Substitutions in a minibinder against a Mur ligase C-terminal domain-containing protein

The starting design was a 68-residue minibinder with five strands, modelled against a Mur ligase C-terminal domain-containing protein from Acidobacteriota. All structures and binding outcomes here are predictions, and experiments might show something different.

Target sequence, possibly one domain of the protein: MINDSYNSNPEALISMATTLIESSPGATRRIVIAGEMLELGEDASDIHRETGERIAAMDVDVIIGVRGFGRDLASGAADAGFADARFADDSEMAARILMDEIKPGDVVLVKGSRGVRTEIVTERLLEKYELVQTVST

Starting binder: RLVKVYFEVDGQEYEFEFREYYDEDIGYRIRLTEATVYRDKDGNYLFLFEWEDTDDDEKAYIFIKYSL

Folding the sequences together gives this model.
């Protein structure tokens, strides 16, 4: 096997965005926070742009690209006509944006390469909540 | 593959259904690993679904914010 996909892959992001949409038929707004995909080599900018264009065609309302080539992802979406594509310099900024804007009825996808630390978004949001119940799958 | 998650919280029932993706060339790509419900001080629920990308050692999160 030539490619075993040890690096970030836009198909994983697209698959998760599809899952977000399929699982939320009652959503008032769908938000995608996509961290920079790392280790994509010299094609990284083009790959991010194309990924942004693909997400822009999906049934989502907000796209936020995070750090580095996340700017190209947001630009690709915007250039394809997507109304609300944004860039955040890092995960702390993305978290601040989300916390200021999240409302009941919102559904949010957060995904990114480990080095982008997009889990910070999750951590900041959860600071205002009390755990009630956990199930494992 | 479809996965259902069920919560019963404060006398109310919530059910969510997700599709896990399997790629024949690289195996499981995206799997739901944990599901949690949180509540803020105003009684609004946040449902958090944690996903593992077994290919990249990456996690993904889906949040669903409810209120009635």
């Amino acid at each position: 096997m030539i490619n075993d996909s040890y690096n970030s892959n836009p198909e994983a992001l697209i698959s998760m965005a599809t899952t977000l949409i399929e699982s939320s038929p009652g959503a008032t707004r769908r938000i995608v926070i996509a961290g920079e995909m790392l280790e994509l080599g010299e094609d990284a900018s083009d790959i991010h742009r194309e990924t942004g264009e693909r997400i822009a065609a999906m049934d989502v309302d907000v796209i936020i690209g995070v750090r580095g080539f996340g700017r190209d992802l947001a630009s690709g979406a915007a250039d394809a006509g997507f109304a609300d594509a944004r860039f955040a310099d890092d995960s702390e900024m993305a978290a601040r944006i989300l916390m200021d804007e999240i409302k009941p009825g919102d559904v949010v996808l957060v995904k990114g390469s480990r080095g982008v630390r997009t889990e910070i978004v999750t951590e900041r949001l959860l600071e205002k909540y009390e755990l009630v119940q956990t199930v494992s799958t | 593959r479809l996965v259902k998650v069920y919560f019963e919280v404060d006398g109310q029932e919530y059910e969510f259904e997700f599709r896990e993706y399997y790629d024949e060339d690289i195996g499981y790509r995206i799997r739901l690993t944990e599901a949690t419900v949180y509540r803020d001080k105003d009684g609004n629920y946040l449902f958090l679904f944690e996903w593992e990308d077994t290919d990249d050692d990456e996690k993904a999160y889906i949040f669903i914010k409810y209120s009635l």

The binder paired backbone to backbone with the target in two places. Its third strand ran along target residues E130 to V135, with binder Y38 beside target L126 and Y129. Its fifth strand followed target G105 to V110, setting binder F63 among target V108, V110, T122 and L125. Binder F18, I30, W51 and I62 covered the target helix carrying M16 and T19, while binder R19 and E58 formed salt bridges with target E22 and K111, respectively. This design served as the initial lead.

The first variant combined E to Q at position 17, Y to I at position 38 and I to M at position 62. It scored below the current lead. Binder I38 kept the tyrosine's neighbours and added target L125, binder M62 added target L109, and Q17 remained peripheral. Reaching more residues did not help, and the contacts left the decline largely unexplained.

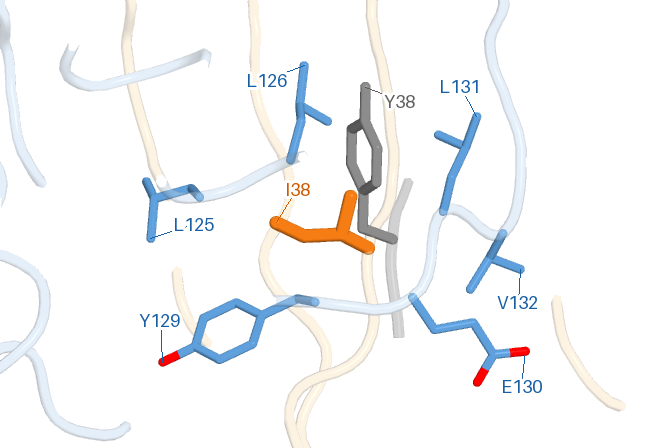
Y to I at binder position 38 near target L125, L126 and Y129, with the old side chain gray, the new one orange and target residues blue. Each close-up shows one of several predicted models, with close polar atoms joined by dashes; a bond that most other predictions lack is treated as absent in the text.

Next came W to F at position 51, D to N at position 56 and K to L at position 65, which together scored above the current lead. The smaller ring of binder F51 still covered target M16 and T19. In a binder loop, N56 hydrogen bonded to target S8 and rested against N9, where aspartate had made only glancing contact. Binder L65 kept the strand pairing but gave up target P104 and a hydrogen bond to target Y129. The better-seated loop may have helped, though no substitution was isolated. All three were carried forward.

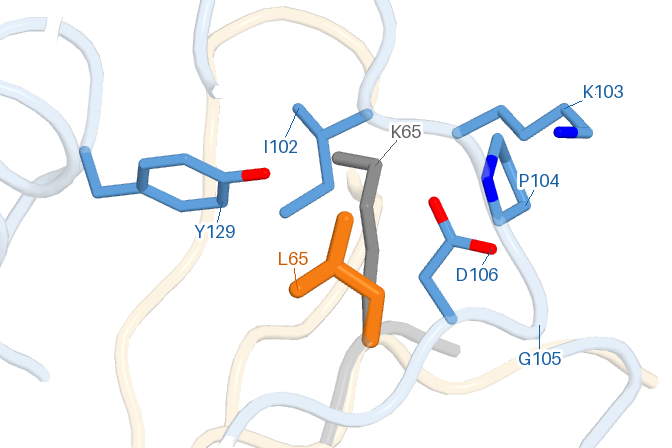
K to L at position 65, near target I102, K103 and Y129.

With L to K at position 65, Y to K at position 66 and S to A at position 67, the design scored about level with the current lead, which was retained. Binder K65 recovered target P104 and the hydrogen bond to Y129, while binder K66 and A67 only grazed that proline. The binder's tail appeared tolerant of change.

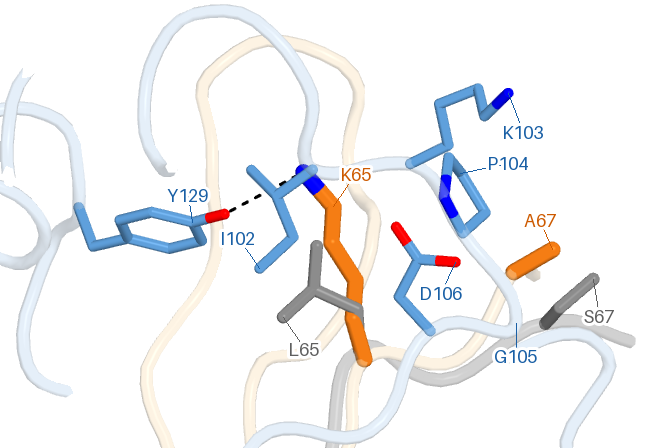
L to K at position 65 and S to A at position 67, near target P104 and Y129.

A related variant carried I to T at position 26, L to K at position 65 and S to A at position 67. It also scored roughly even and was not kept. Binder T26 lost the isoleucine's contact with target E11, K65 again bonded to target Y129, and A67 lay against target P104. Either these contacts mattered little or their effects cancelled.

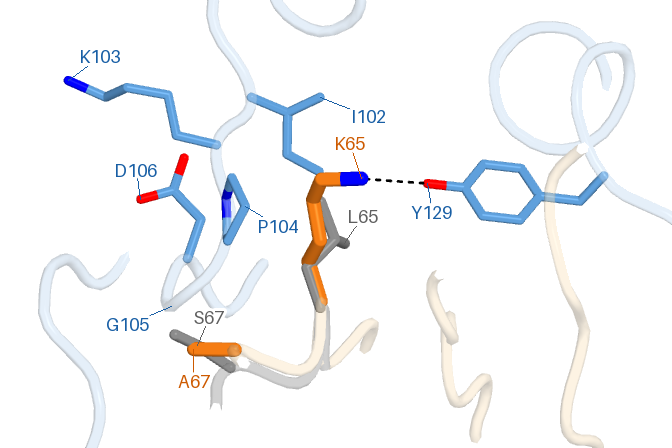
L to K at position 65 and S to A at position 67, along target I102 to D106.

Changing F to V at position 7, E to M at position 34 and D to M at position 40 gave a variant that scored below the current lead. On the binder's first strand, F7 had covered target Q133 and V135, whereas valine only brushed Q133. Both methionines preserved the existing contacts, with target T134 and Y129, so the missing ring was a plausible cause.

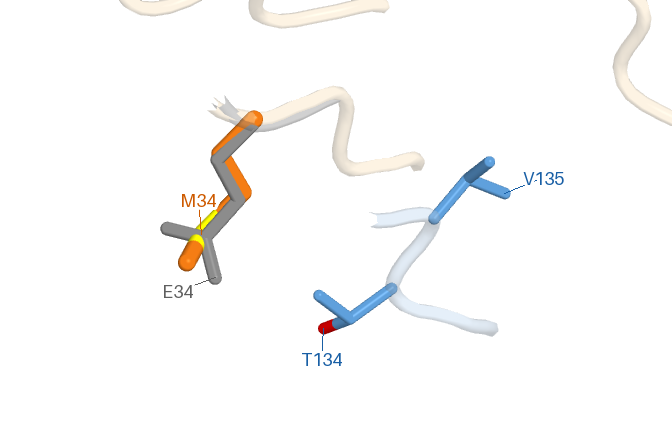
E to M at position 34, beside target T134 and V135.

The combination of L to F at position 46, F to D at position 51 and F to V at position 63 scored far below the current lead. Binder V63 kept its backbone bond but lost all side-chain packing against target V108, V110, T122 and L125. Binder D51 lost target T19 and put a charge beside the nonpolar target M16. Binder F46 kept the leucine's partners. Stripping two hydrophobic patches probably contributed to the large drop.

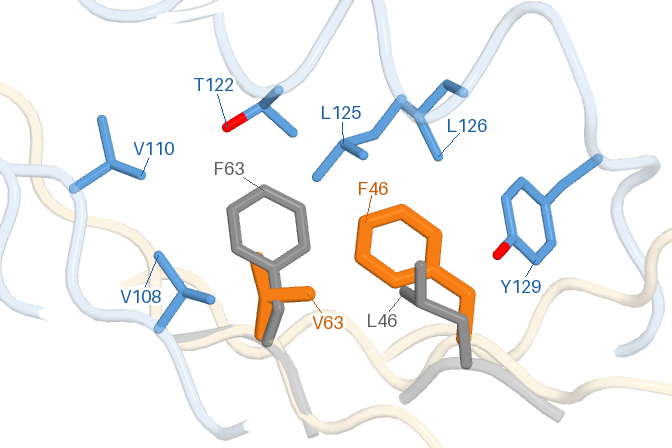
F to V at position 63 and L to F at position 46, near target V108, L125 and Y129.

Another variant introduced D to R at position 40, K to N at position 41 and Y to E at position 61, and scored below the current lead. Binder R40 reached target K128, which position 41 no longer touched, and binder E61 hydrogen bonded to target T122. Elsewhere, binder D53 lost its salt bridge with target K111, which may have outweighed those gains.

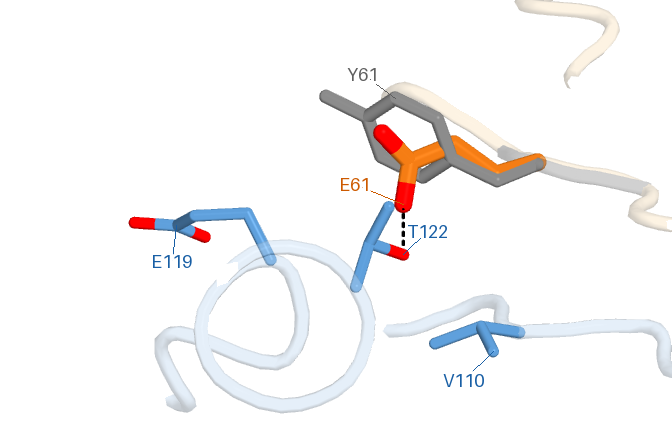
Y to E at position 61, near target V110, E119 and T122.

Substituting F to A at position 18, Y to M at position 21 and F to M at position 51 left the design scoring below the current lead. The binder's three rings had lain along the target helix from S15 to S23, and their replacements only skimmed it. Thinner coverage of this helix likely hurt, although the rings need not have mattered equally.

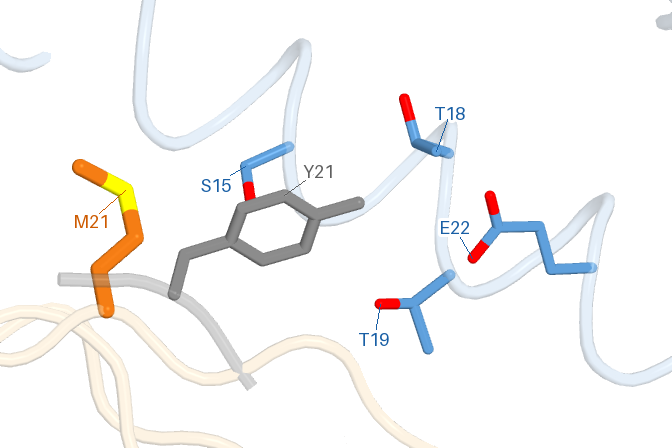
Y to M at position 21, near target S15 and T18.

R to P at position 29, N to D at position 56 and L to K at position 65 together scored below the current lead. Binder D56 traded the hydrogen bond to target S8 for a salt bridge with target K111, and binder K65 regained target Y129. Position 29 had no lasting target contact either way, but proline lacks a backbone NH and may have disturbed the binder's third strand.

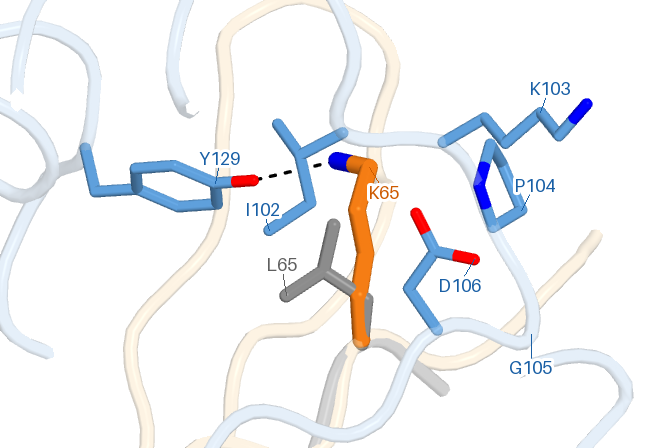
L to K at position 65, near target P104 and Y129.

A variant with E to I at position 34, F to M at position 51 and L to K at position 65 scored below the current lead. Binder I34 loosened from target T134, while K65 restored its bond to target Y129. Binder M51 still reached target M16 and T19, but a flexible chain may have covered them less well than a flat ring.

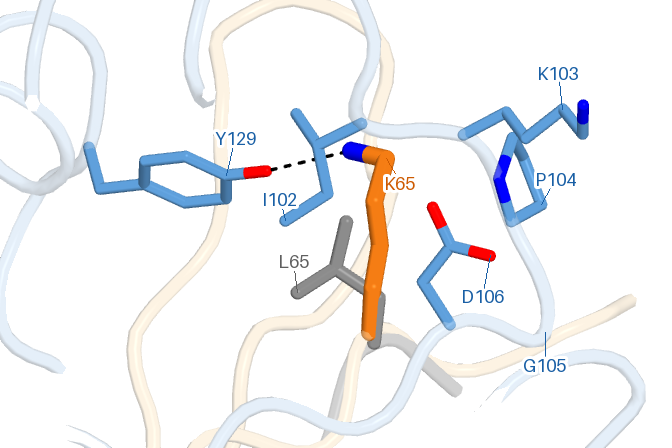
L to K at position 65, beside target I102 to D106.

The next set was R to S at position 19, E to D at position 34 and D to A at position 40. It scored below the current lead. Binder S19 replaced the salt bridge to target E22 with a hydrogen bond, and the shorter binder D34 hardly reached target T134. Binder A40 still met target Y129. Both the lost charge pair and the reduced reach could have contributed.

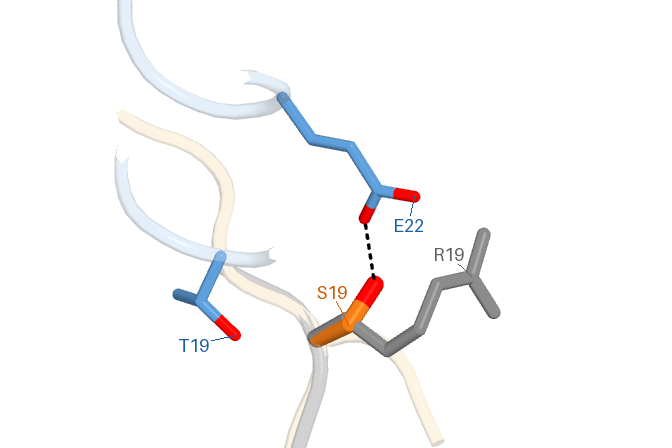
R to S at binder position 19, near target T19 and E22.

With D to W at position 40, A to H at position 60 and S to I at position 67, the variant scored below the current lead. Binder W40 added target I102 and a hydrogen bond to Y129. However, binder H60 left the alanine's site against target M16 and K111, and the binder settled differently, with I67 pairing to target G105 and D106. Histidine may have been too bulky for that site, displacing the fifth strand.

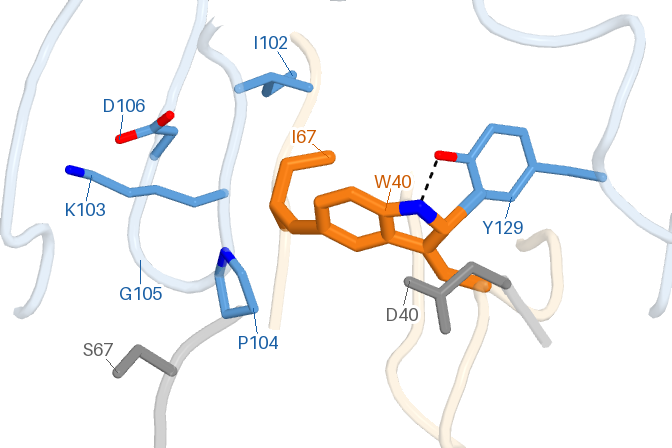
S to I at position 67 and D to W at position 40 near target I102 and Y129, with the old binder overlaid on the new pose.

L to M at position 32, L to F at position 46 and E to K at position 58 came next, and scored far below the current lead. Binder E58 had formed a salt bridge with target K111 and hydrogen bonds with target N9 and S113. Lysine held none of them, plausibly because like charges repel. Binder M32 and F46 kept their predecessors' contacts, pointing to the charge reversal, though a cost from the bulkier F46 could not be excluded.

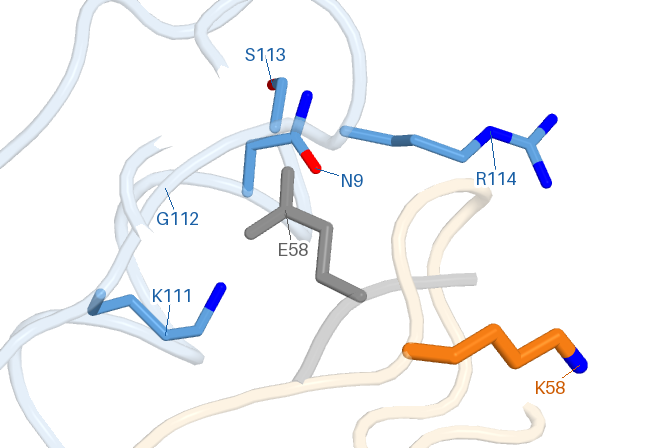
E to K at position 58, near target N9, K111 and S113.

Combining Y to L at position 38, D to A at position 40 and Y to Q at position 61 produced a variant that scored below the current lead. Binder L38 and A40 kept the same partners around target Y129, and binder Q61 gained a hydrogen bond to target T122. These contacts did not explain the result, though elsewhere binder F7 and T36 lost packing along the target's C-terminal strand.

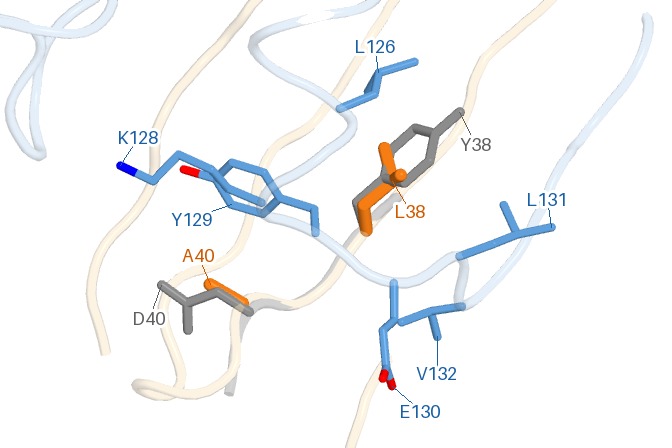
Y to L at position 38 and D to A at position 40, near target L126 and Y129.

The variant bearing R to Y at position 19, Y to F at position 28 and Y to R at position 38 scored below the current lead. Binder Y19 touched target E22 without a salt bridge, and binder F28 lacked the hydroxyl to bond with target S15. Binder R38 kept the tyrosine's neighbours but brought charge near target L126 and L131. Any of these could have been costly.

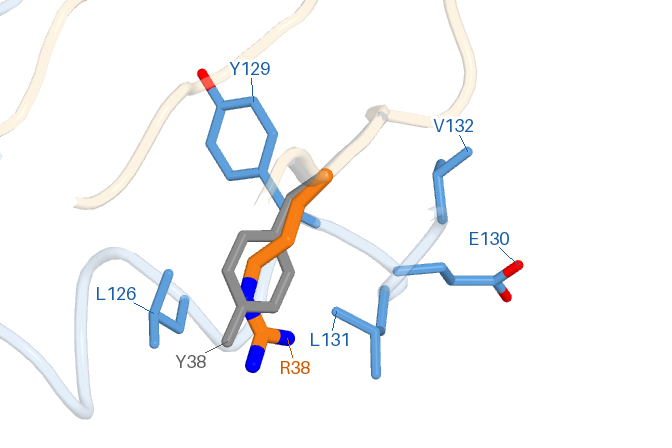
Y to R at position 38, near target L126, Y129 and L131.

After A to M at position 35, I to N at position 62 and F to Y at position 63, the design scored below the current lead. Binder M35 added packing against target V135, but the polar binder N62 left target T19 and L20 and bonded to K111. The binder moved, with Y63 pairing to target V110 instead of V108 and losing target L125. Polar groups in these nonpolar sites may have pushed the strand out of register.

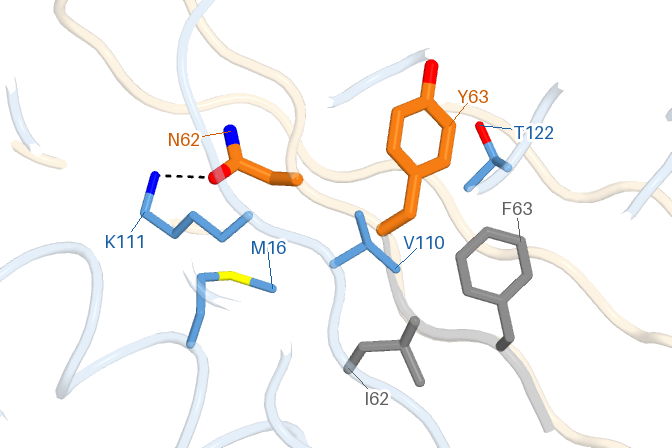
F to Y at position 63 and I to N at position 62 near target M16, V110 and K111, with the old binder overlaid on the new pose.

Y to R at position 28, F to G at position 51 and Y to E at position 66 jointly scored far below the current lead. Binder Y28 had touched target S8, E11, A12 and S15, and binder F51 had covered target M16 and T19. Neither replacement stayed in contact, while binder E66 remained marginal. Glycine probably both uncovered the target helix and weakened the binder's fourth strand.

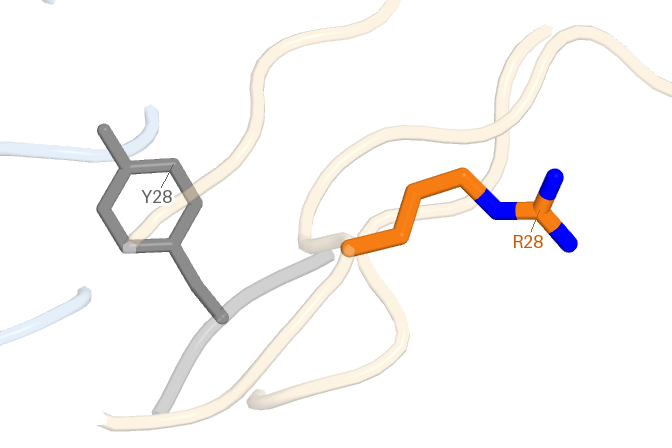
Y to R at position 28, with the old binder overlaid on the new pose and no target residue near enough to draw.

Another variant joined F to I at position 18, E to K at position 34 and F to L at position 63. It scored above the current lead. Binder L63 retained target V108, T122 and L125, while binder Y61 took up packing against target V110 and E119. Leucine seemed long enough to fill a site that valine could not, perhaps also leaving room for Y61. Binder K34 kept target T134, and I18 only grazed the target helix. No single substitution could be credited, and all three were carried forward.

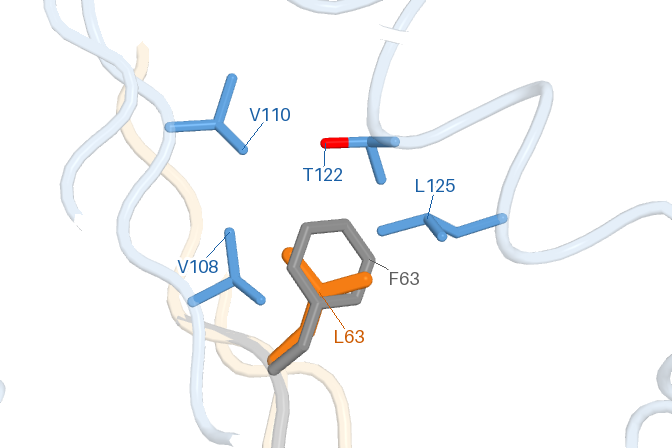
F to L at position 63, among target V108, V110, T122 and L125.

On that background, E to N at position 17, Y to L at position 21 and T to Q at position 33 scored about the same as the current lead and were not adopted. Binder L21 lost the tyrosine's hydrogen bond to the backbone of target S15, binder Q33 gained a backbone hydrogen bond to target T137, and N17 stayed peripheral. These changes appeared either minor or offsetting.

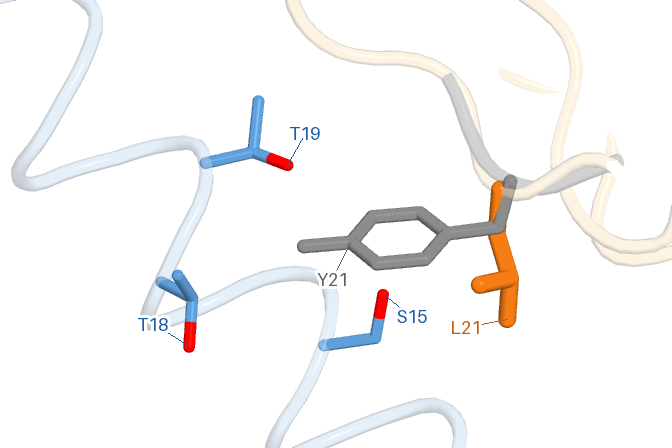
Y to L at position 21, near target S15, T18 and T19.

The best design overall carried I18, K34, F51, N56, L63 and L65. It scored far above the starting design, and its interface was predicted with confidence.

Final binder: RLVKVYFEVDGQEYEFEIREYYDEDIGYRIRLTKATVYRDKDGNYLFLFEFEDTDNDEKAYILILYSL

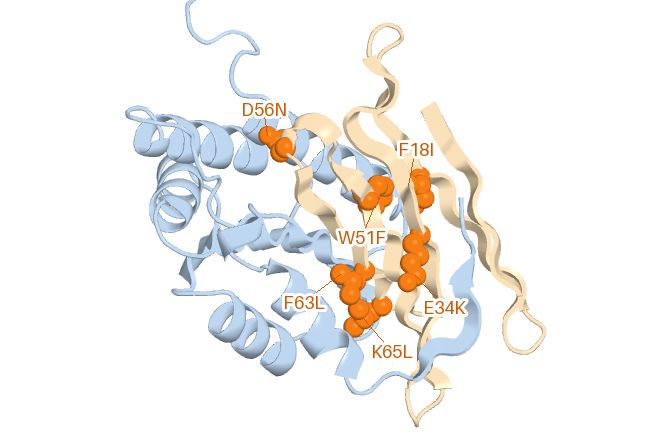
The final complex, with the target pale blue, the binder pale orange and side chains that differ from the start as orange spheres.

For this target, the predictions favored a binder that paired with two strands: binder A35, V37 and R39 along target E130 to V135, and binder Y61, L63 and L65 along target G105 to V110. Around that frame they favored an aromatic ring at binder position 51 and isoleucine at 62 over target M16 and T19, a small residue at 60, and leucine or phenylalanine at 63 against target V108 and L125. Binder F7, Y38 and Y61 also seemed worth keeping, since every variant replacing them scored lower. The preferred polar partners were binder E58 and D53 for target K111, binder R19 for target E22, and binder N56 for target S8.

Because substitutions came in groups, these preferences remain inferences. Binder positions 21, 26 and 65 to 67 tolerated some change. The predictions argued against a positive charge at binder position 58, glycine, aspartate or methionine at 51, a short or polar side chain at 63, a polar one at 62, extra bulk at 60 and possibly 46, and proline within the third strand.